Biochemist: Which sequences are we starting from?

Structural biologist: The target is a DUF1059 domain-containing protein from a Xanthomonadales bacterium, possibly just one domain of it: MKSMTCRDLGGACDLAFTGERFEEIEAQSKAHGMDMFRAQDPAHLQAMSAMRKLMENPEQMAEWYEGKRREFEAL

The starting binder is a nanobody, numbered sequentially along its chain: QVQLQESGGGLVQAGGSLRLSCAVSGIPVWRAIMYWYRQAPGKQRELVAIIFSEILKFYADSAKGRFTISRDNTKNTVYLQMDNLKPEDTAVYYCNALYSGRRYWGQGTQVTVSS

Predicted starting complex, target first:
Amino acid sequence: MKSMTCRDLGGACDLAFTGERFEEIEAQSKAHGMDMFRAQDPAHLQAMSAMRKLMENPEQMAEWYEGKRREFEAL
Amino acid sequence: QVQLQESGGGLVQAGGSLRLSCAVSGIPVWRAIMYWYRQAPGKQRELVAIIFSEILKFYADSAKGRFTISRDNTKNTVYLQMDNLKPEDTAVYYCNALYSGRRYWGQGTQVTVSS
Repeated sequence: MKSMTCRDLGGACDLAFTGERFEEIEAQSKAHGMDMFRAQDPAHLQAMSAMRKLMENPEQMAEWYEGKRREFEAL
Repeated sequence: QVQLQESGGGLVQAGGSLRLSCAVSGIPVWRAIMYWYRQAPGKQRELVAIIFSEILKFYADSAKGRFTISRDNTKNTVYLQMDNLKPEDTAVYYCNALYSGRRYWGQGTQVTVSS
């Protein structure tokens, strides 16, 4: 069982996500982000804006995503 | 030892549909970032779509609303469903994988859209 935080994945807090596969971490992170958007949390909205900007450049997003997967696998 | 093999191309009339397949061996598709690119004669290769995971995908503006990238982990295969095809979509379509810092390419499949 491996753990990564919201902040490890570009978020704004230290909420921990756990799983045996990176896809489990990703799903938890997405669900948390949706909760933070619905709550209009300012710190998470700021982090989401930065992530949206990364998504405008798909090659940078791919490098970021691959890097996070590798971080997970090394745990 | 990693191999990507595209198939499903062909000749289709404008407005028609095709489904491209990319059969992958040597790596599991769910651990790779999978891409579709295309290259028309005399043009630079351009990105069409990316699947990062089941819940994270990207589409180039030219593909949005018409193309869908997906994968089947049990068949280790990535798909590109192409609907409402236009003559401008005529190109060789390439599958690409980013896995453990390395990129792997297929040999491509020809898609020809006639008006």

Biochemist: Where do they meet?

Structural biologist: On a helical, glutamate-rich face of the target. The binder's CDR2 lies against target Glu26 and Lys30 and a nonpolar patch of Pro58, Met61, Ala62 and Tyr65. CDR3 reaches Glu59 and Glu66, with CDR1 and the framework also contributing. All structures and binding effects here are computed, not measured. Each mutant is compared with its parent, the best design so far.

Biochemist: What does R31K+S53T do?

Structural biologist: The predicted effect is strongly negative, and no reliable pose emerges. In the parent, CDR1 Arg31 only grazes target Arg69 and Glu73, while CDR2 Ser53 hydrogen-bonds to target Glu26. Threonine's extra methyl might crowd that bond, but either change could be responsible.

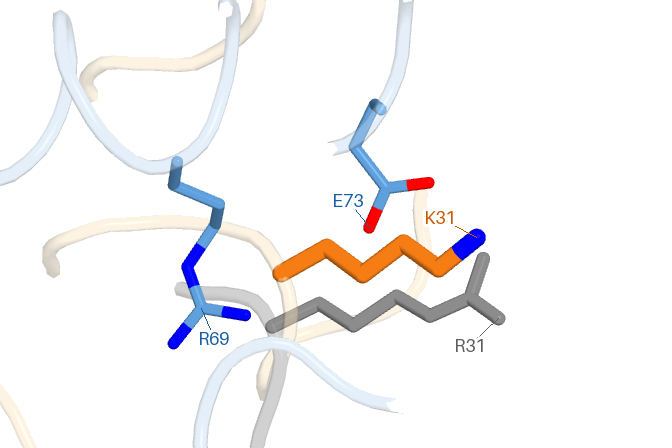
R31K near target Arg69 and Glu73, with the old side chain gray, the new one orange and target residues blue. Only one of the repeated predictions is pictured each time, with dashes for its possible hydrogen bonds; the text counts only contacts that most of the models share.

Biochemist: And S100D, in CDR3?

Structural biologist: Predicted binding is essentially unchanged, so Ser100 stays. Aspartate keeps the backbone hydrogen bond to target Glu66 and adds a salt bridge to Arg70. The cost of bringing a negative charge near Glu66 may offset the new pairing.

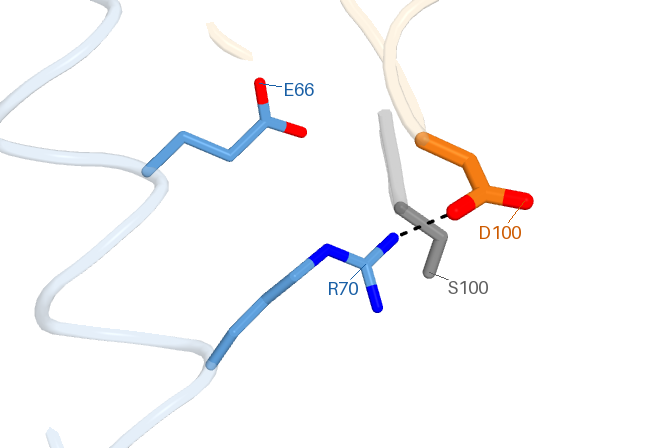
S100D beside target Glu66 and Arg70.

Biochemist: What about F52W, in CDR2?

Structural biologist: A large predicted loss, with no trustworthy placement of the binder. The parent's Phe52 rests on target Met61, Ala62 and Tyr65, and makes a backbone hydrogen bond to Tyr65. Tryptophan's double ring is probably too bulky for that space.

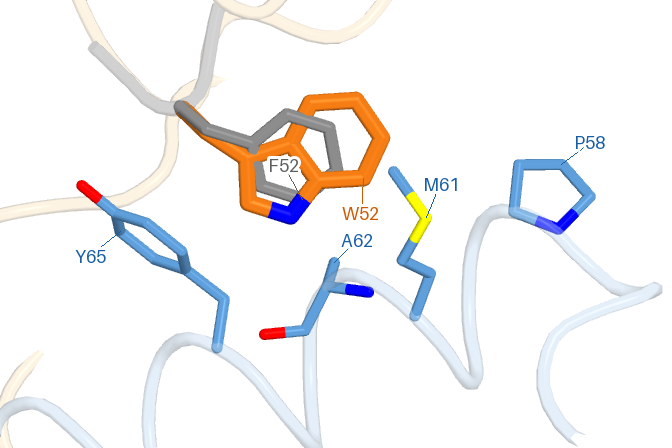
F52W with target Pro58, Met61, Ala62 and Tyr65.

Biochemist: How does I55P+L98V fare?

Structural biologist: Predicted binding is sharply reduced, and the pose becomes uncertain. In the parent, Ile55 lies against target Glu26 and Lys30, with a backbone hydrogen bond to the latter, and Leu98 leans on target Glu66. Proline could distort CDR2, and valine shortens the reach of CDR3, but their effects cannot be separated.

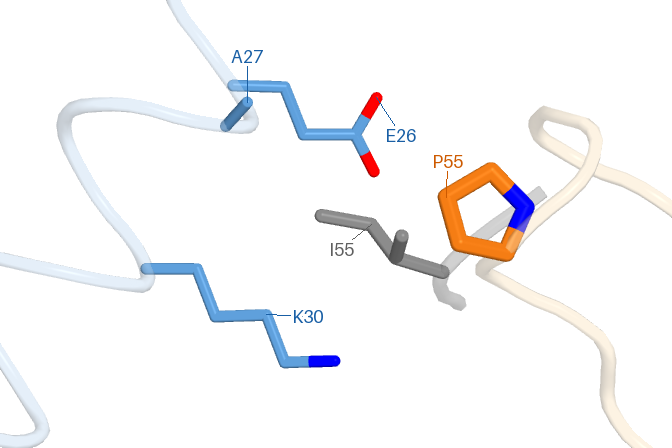
I55P near target Glu26, Ala27 and Lys30.

Biochemist: And I55R alone?

Structural biologist: The predicted effect is negative. Arginine contacts target Ala27 but gives up isoleucine's packing against Glu26 and Lys30, along with the backbone bond. A long, positive side chain seems ill suited to lying beside a lysine, even with glutamates nearby.

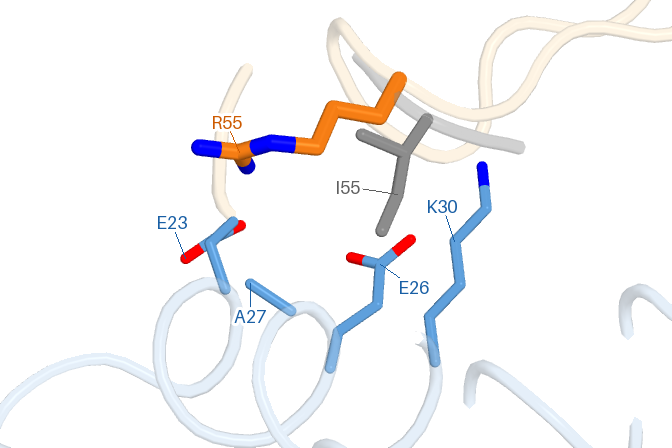
I55R among target Glu23, Glu26, Ala27 and Lys30.

Biochemist: What happens with F52S+Y99V?

Structural biologist: That is a predicted loss. Ser52 keeps contact with target Tyr65 but loses Met61, Ala62 and the backbone bond. Binder Ile50 and Ser53 pick up Ala62 and Tyr65 respectively, and Arg103 switches its salt bridge from target Glu59 to Glu63. Position 99 only brushes Glu66 either way, so I suspect the missing ring at 52, though this pair cannot establish it.

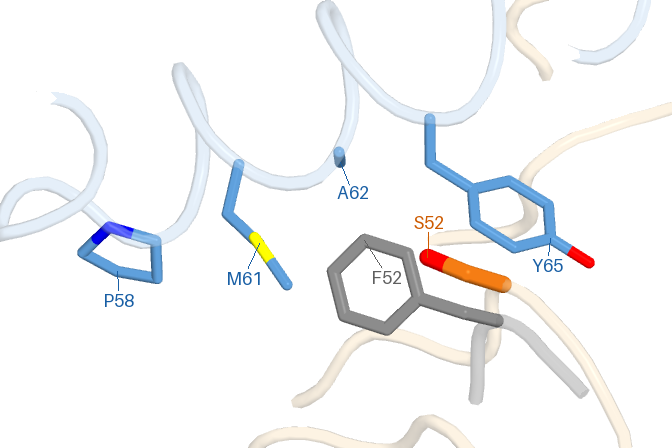
F52S with target Pro58, Met61, Ala62 and Tyr65.

Biochemist: How about F52V?

Structural biologist: Predicted binding is about the same, and Phe52 is retained. Valine still covers target Ala62 and Tyr65, without Met61 or the backbone bond. Binder Trp30 and Leu56 lose their contacts, Tyr37 and Leu98 gain packing, and Arg103 again moves to Glu63. A smaller nonpolar residue apparently suffices when its neighbors adjust.

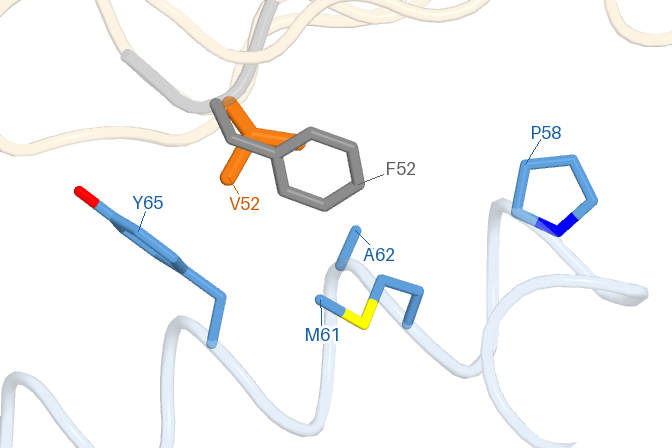
F52V facing target Pro58, Met61, Ala62 and Tyr65.

Biochemist: What comes of I55L+L56A, both in CDR2?

Structural biologist: Predicted binding is reduced. Leu55 keeps target Glu26 and the backbone bond to Lys30, but its packing shifts from Lys30 to Ala27. Ala56 no longer reaches Tyr65 and merely skims Glu26. New contacts from binder Tyr35 and Leu98 do not compensate. Uncovering Tyr65 is one plausible cost.

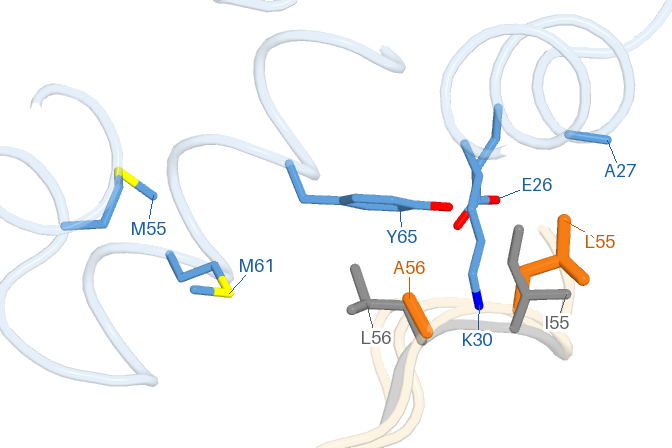
I55L+L56A with target Glu26, Ala27, Lys30, Met55, Met61 and Tyr65.

Biochemist: And I50K+G101Q?

Structural biologist: The predicted loss is large, leaving no dependable pose. The parent's Ile50, in CDR2, sits on target Pro58, where lysine would put a charge against nonpolar surface. Gly101, in CDR3, lightly touches target Glu66 and Arg70, and a side chain could strain the loop. Either might be to blame.

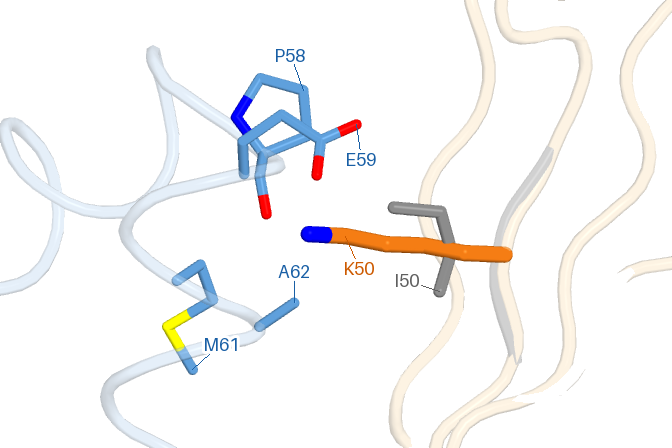
I50K laid onto the parent's pose, near target Pro58, Glu59, Met61 and Ala62.

Biochemist: What does W30D do in CDR1?

Structural biologist: The predicted effect is positive, and this mutant becomes the parent. Trp30 makes a backbone hydrogen bond to target Arg69, whereas Asp30 only grazes Arg69 and Glu23. Those contacts do not explain the gain, though a polar residue may suit this peripheral spot better than a large ring.

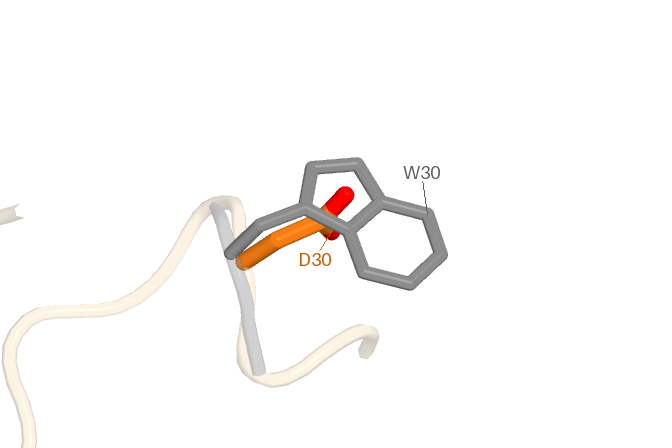
W30D, with no target residue close enough to be drawn.

Biochemist: How does I33V compare?

Structural biologist: There is no clear predicted gain or loss, so Ile33 remains. This CDR1 residue spans target Ala62, Tyr65 and Glu66, while the shorter valine keeps only Glu66. The extra reach seems dispensable here.

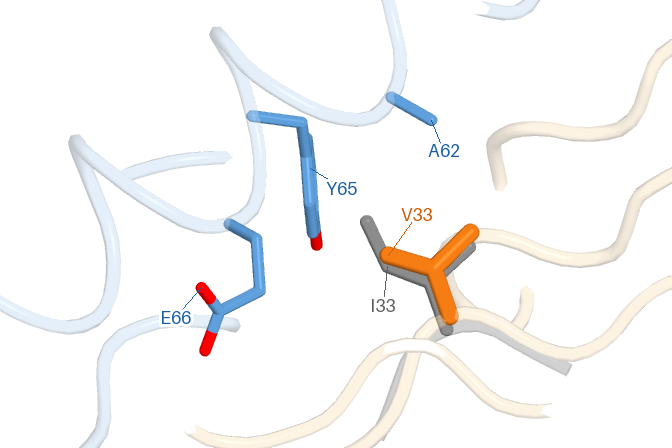
I33V beside target Ala62, Tyr65 and Glu66.

Biochemist: And S100E?

Structural biologist: Predicted binding is effectively unchanged, and the parent stands. Glutamate preserves the backbone hydrogen bond to target Glu66 and adds nothing steady. A bond made through the main chain can survive different side chains, as it does with aspartate.

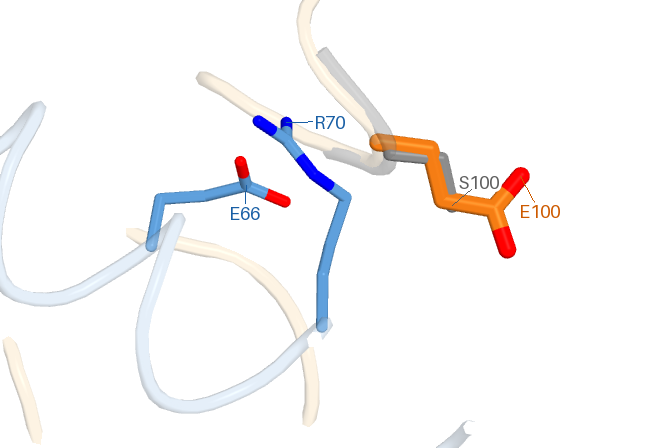
S100E near target Glu66 and Arg70.

Biochemist: What about Y35Q+S100R?

Structural biologist: A predicted gain, and both changes are carried forward. In CDR1, Gln35 gives up tyrosine's contact with target Ala62, while Arg100 keeps the backbone bond to Glu66. Framework Tyr37 gains packing against target Glu59, but binder Ile33 loses Ala62 and Arg103 loses its bridge to Glu59. A more positive binder may suit this acidic face, although the contacts offer no clear explanation and neither change is isolated.

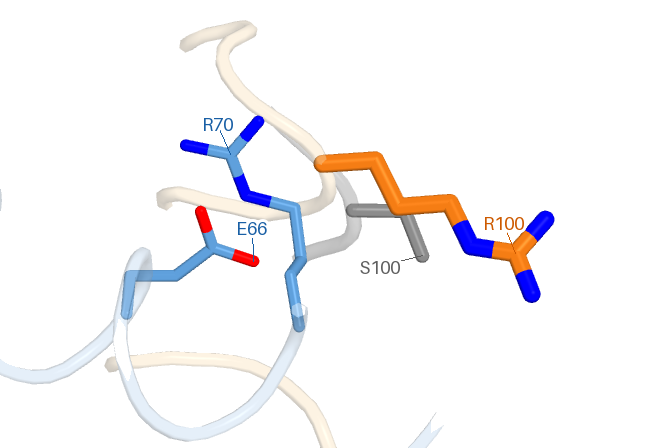
S100R next to target Glu66 and Arg70.

Biochemist: What is the effect of L98I+R103G, in CDR3?

Structural biologist: Strongly negative, by prediction. In this parent, Leu98 nestles against target Ala62, Glu63 and Glu66, and Arg103 forms a salt bridge with Glu63. Isoleucine, branching nearer the backbone, only brushes Ala62 and Glu66, and glycine makes no lasting contact. Binder Tyr37 also lets go of Glu59. Despite added contacts from Ile33 and Phe52, this side of the interface appears to loosen.

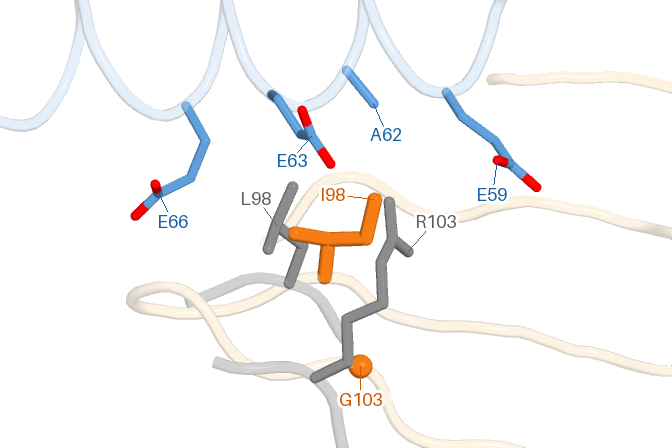
L98I+R103G with target Glu59, Ala62, Glu63 and Glu66.

Biochemist: And F52M+R100Q?

Structural biologist: Predicted binding is improved, making this the new parent. Met52 covers target Met61, Ala62 and Tyr65, just as phenylalanine does. Gln100 keeps the backbone bond to Glu66 and now lies against Arg70, and binder Ile50 gains Ala62. Flexible methionine may fit the patch more easily, and neutral glutamine would avoid repelling Arg70, but the credit belongs to the pair.

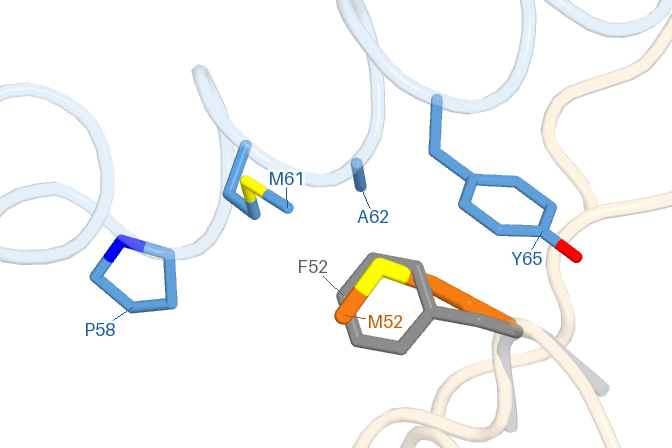
F52M against target Pro58, Met61, Ala62 and Tyr65.

Biochemist: How does G101N+R103I turn out?

Structural biologist: It gives a large predicted loss. The parent's Gly101 makes a backbone hydrogen bond to target Glu66, which fades to glancing contact with Glu66 and Arg70 in the mutant. Ile103 cannot replace the salt bridge to Glu63, and binder Tyr37 loses its packing on Glu59. Both mutants that remove Arg103 fare badly, which suggests its charge matters, though each carries another change.

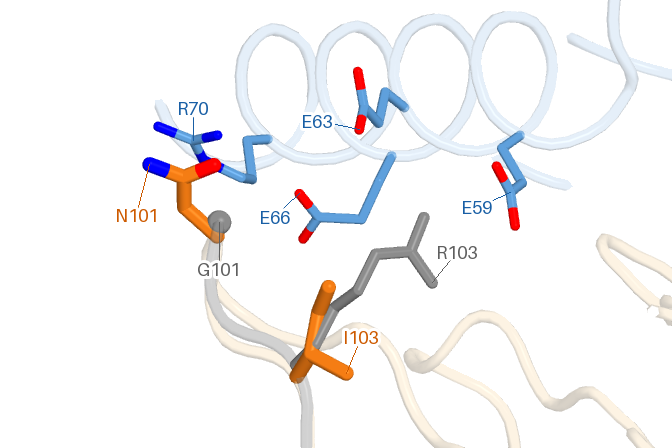
G101N+R103I with target Glu59, Glu63, Glu66 and Arg70.

Biochemist: What does S53R do?

Structural biologist: Predicted binding is greatly reduced. Arginine turns serine's hydrogen bond with target Glu26 into a salt bridge and also contacts Glu23. However, binder Met52 and Leu98 both lose target Ala62, and Ile55 loses Glu26. The larger side chain probably disturbs the close fit around it, costing more than the bridge returns.

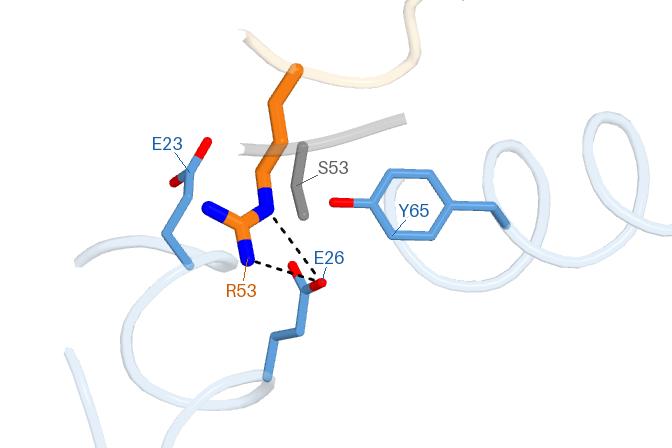
S53R near target Glu23, Glu26 and Tyr65.

Biochemist: And I50F+M52S?

Structural biologist: The predicted effect is markedly negative. Phe50 leaves target Pro58 and takes over the Met61, Ala62 and Tyr65 patch. Ser52 turns to a hydrogen bond with Glu26 and a backbone bond with Arg69, while binder Ile55 gains Ala27. Covering the patch from position 50 seems no substitute for nonpolar side chains at both positions.

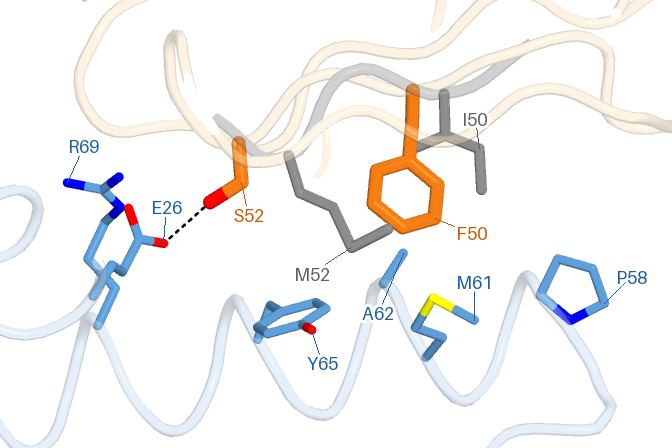
I50F+M52S with target Glu26, Pro58, Met61, Ala62, Tyr65 and Arg69.

Biochemist: What about M52Q+F58L?

Structural biologist: A steep predicted loss, with no convincing pose. Glutamine resembles methionine in size but would bring a polar amide to target Met61, Ala62 and Tyr65. Leucine removes the CDR2 ring that rests on target Pro58. Either could weaken the nonpolar center of the interface.

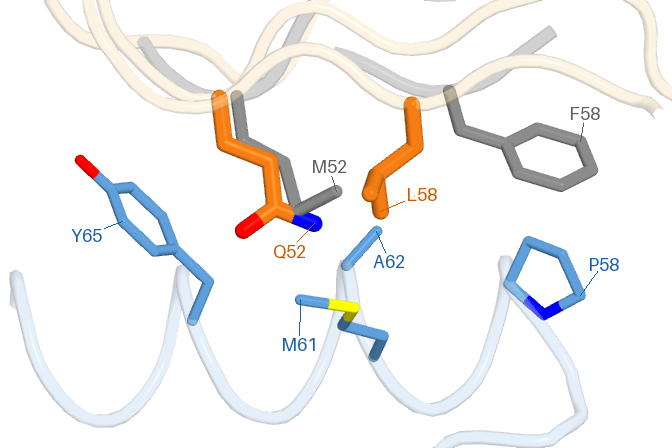
M52Q with target Pro58, Met61, Ala62 and Tyr65.

Biochemist: Which design is best overall?

Structural biologist: The one carrying W30D+Y35Q+F52M+S100Q relative to the start. Its predicted binding is greatly improved, though the modelled interface is only moderately certain. Its sequence is: QVQLQESGGGLVQAGGSLRLSCAVSGIPVDRAIMQWYRQAPGKQRELVAIIMSEILKFYADSAKGRFTISRDNTKNTVYLQMDNLKPEDTAVYYCNALYQGRRYWGQGTQVTVSS

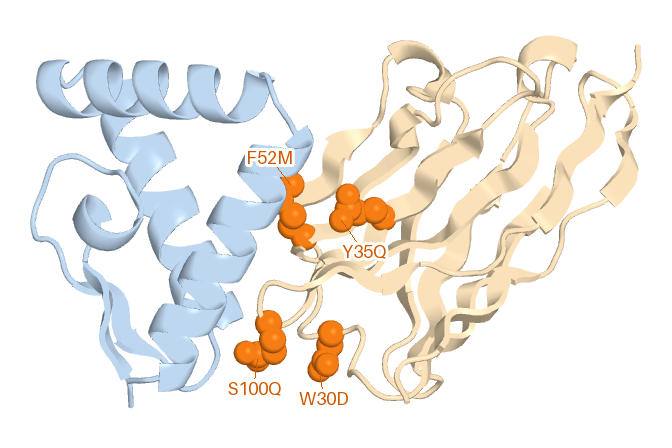
The final complex, with the target pale blue, the binder pale orange and side chains that differ from the start as orange spheres.

Biochemist: So what does this target want from a binder?

Structural biologist: The predictions favor a nonpolar center with polar contacts around it. Binder Leu47, Ile50 and Phe58 gather on target Pro58, while Met52, Leu56 and Ile33 converge on Tyr65. Position 52 suits a medium-sized hydrophobic residue: methionine, phenylalanine or valine. Beside it, they favor small Ser53 bonding to target Glu26 and nonpolar Ile55 against Glu26 and Lys30.

Along the acidic helix, the favored arrangement has binder Tyr37 on Glu59, Leu98 across Ala62, Glu63 and Glu66, and Arg103 paired with Glu63. Binder Gln100 and Gly101 hold Glu66 through the backbone, and Arg31 bridges to target Glu73. Position 100 tolerates varied polar side chains, and position 30 does better with aspartate than tryptophan.

The predictions argue against tryptophan at 52 and arginine at 53 or 55. Less certainly, since the evidence comes from paired changes, they disfavor polar residues at 50 or 52 and replacing Leu98, Gly101 or Arg103. Above all, they favor preserving the close packing over adding a salt bridge that disrupts it.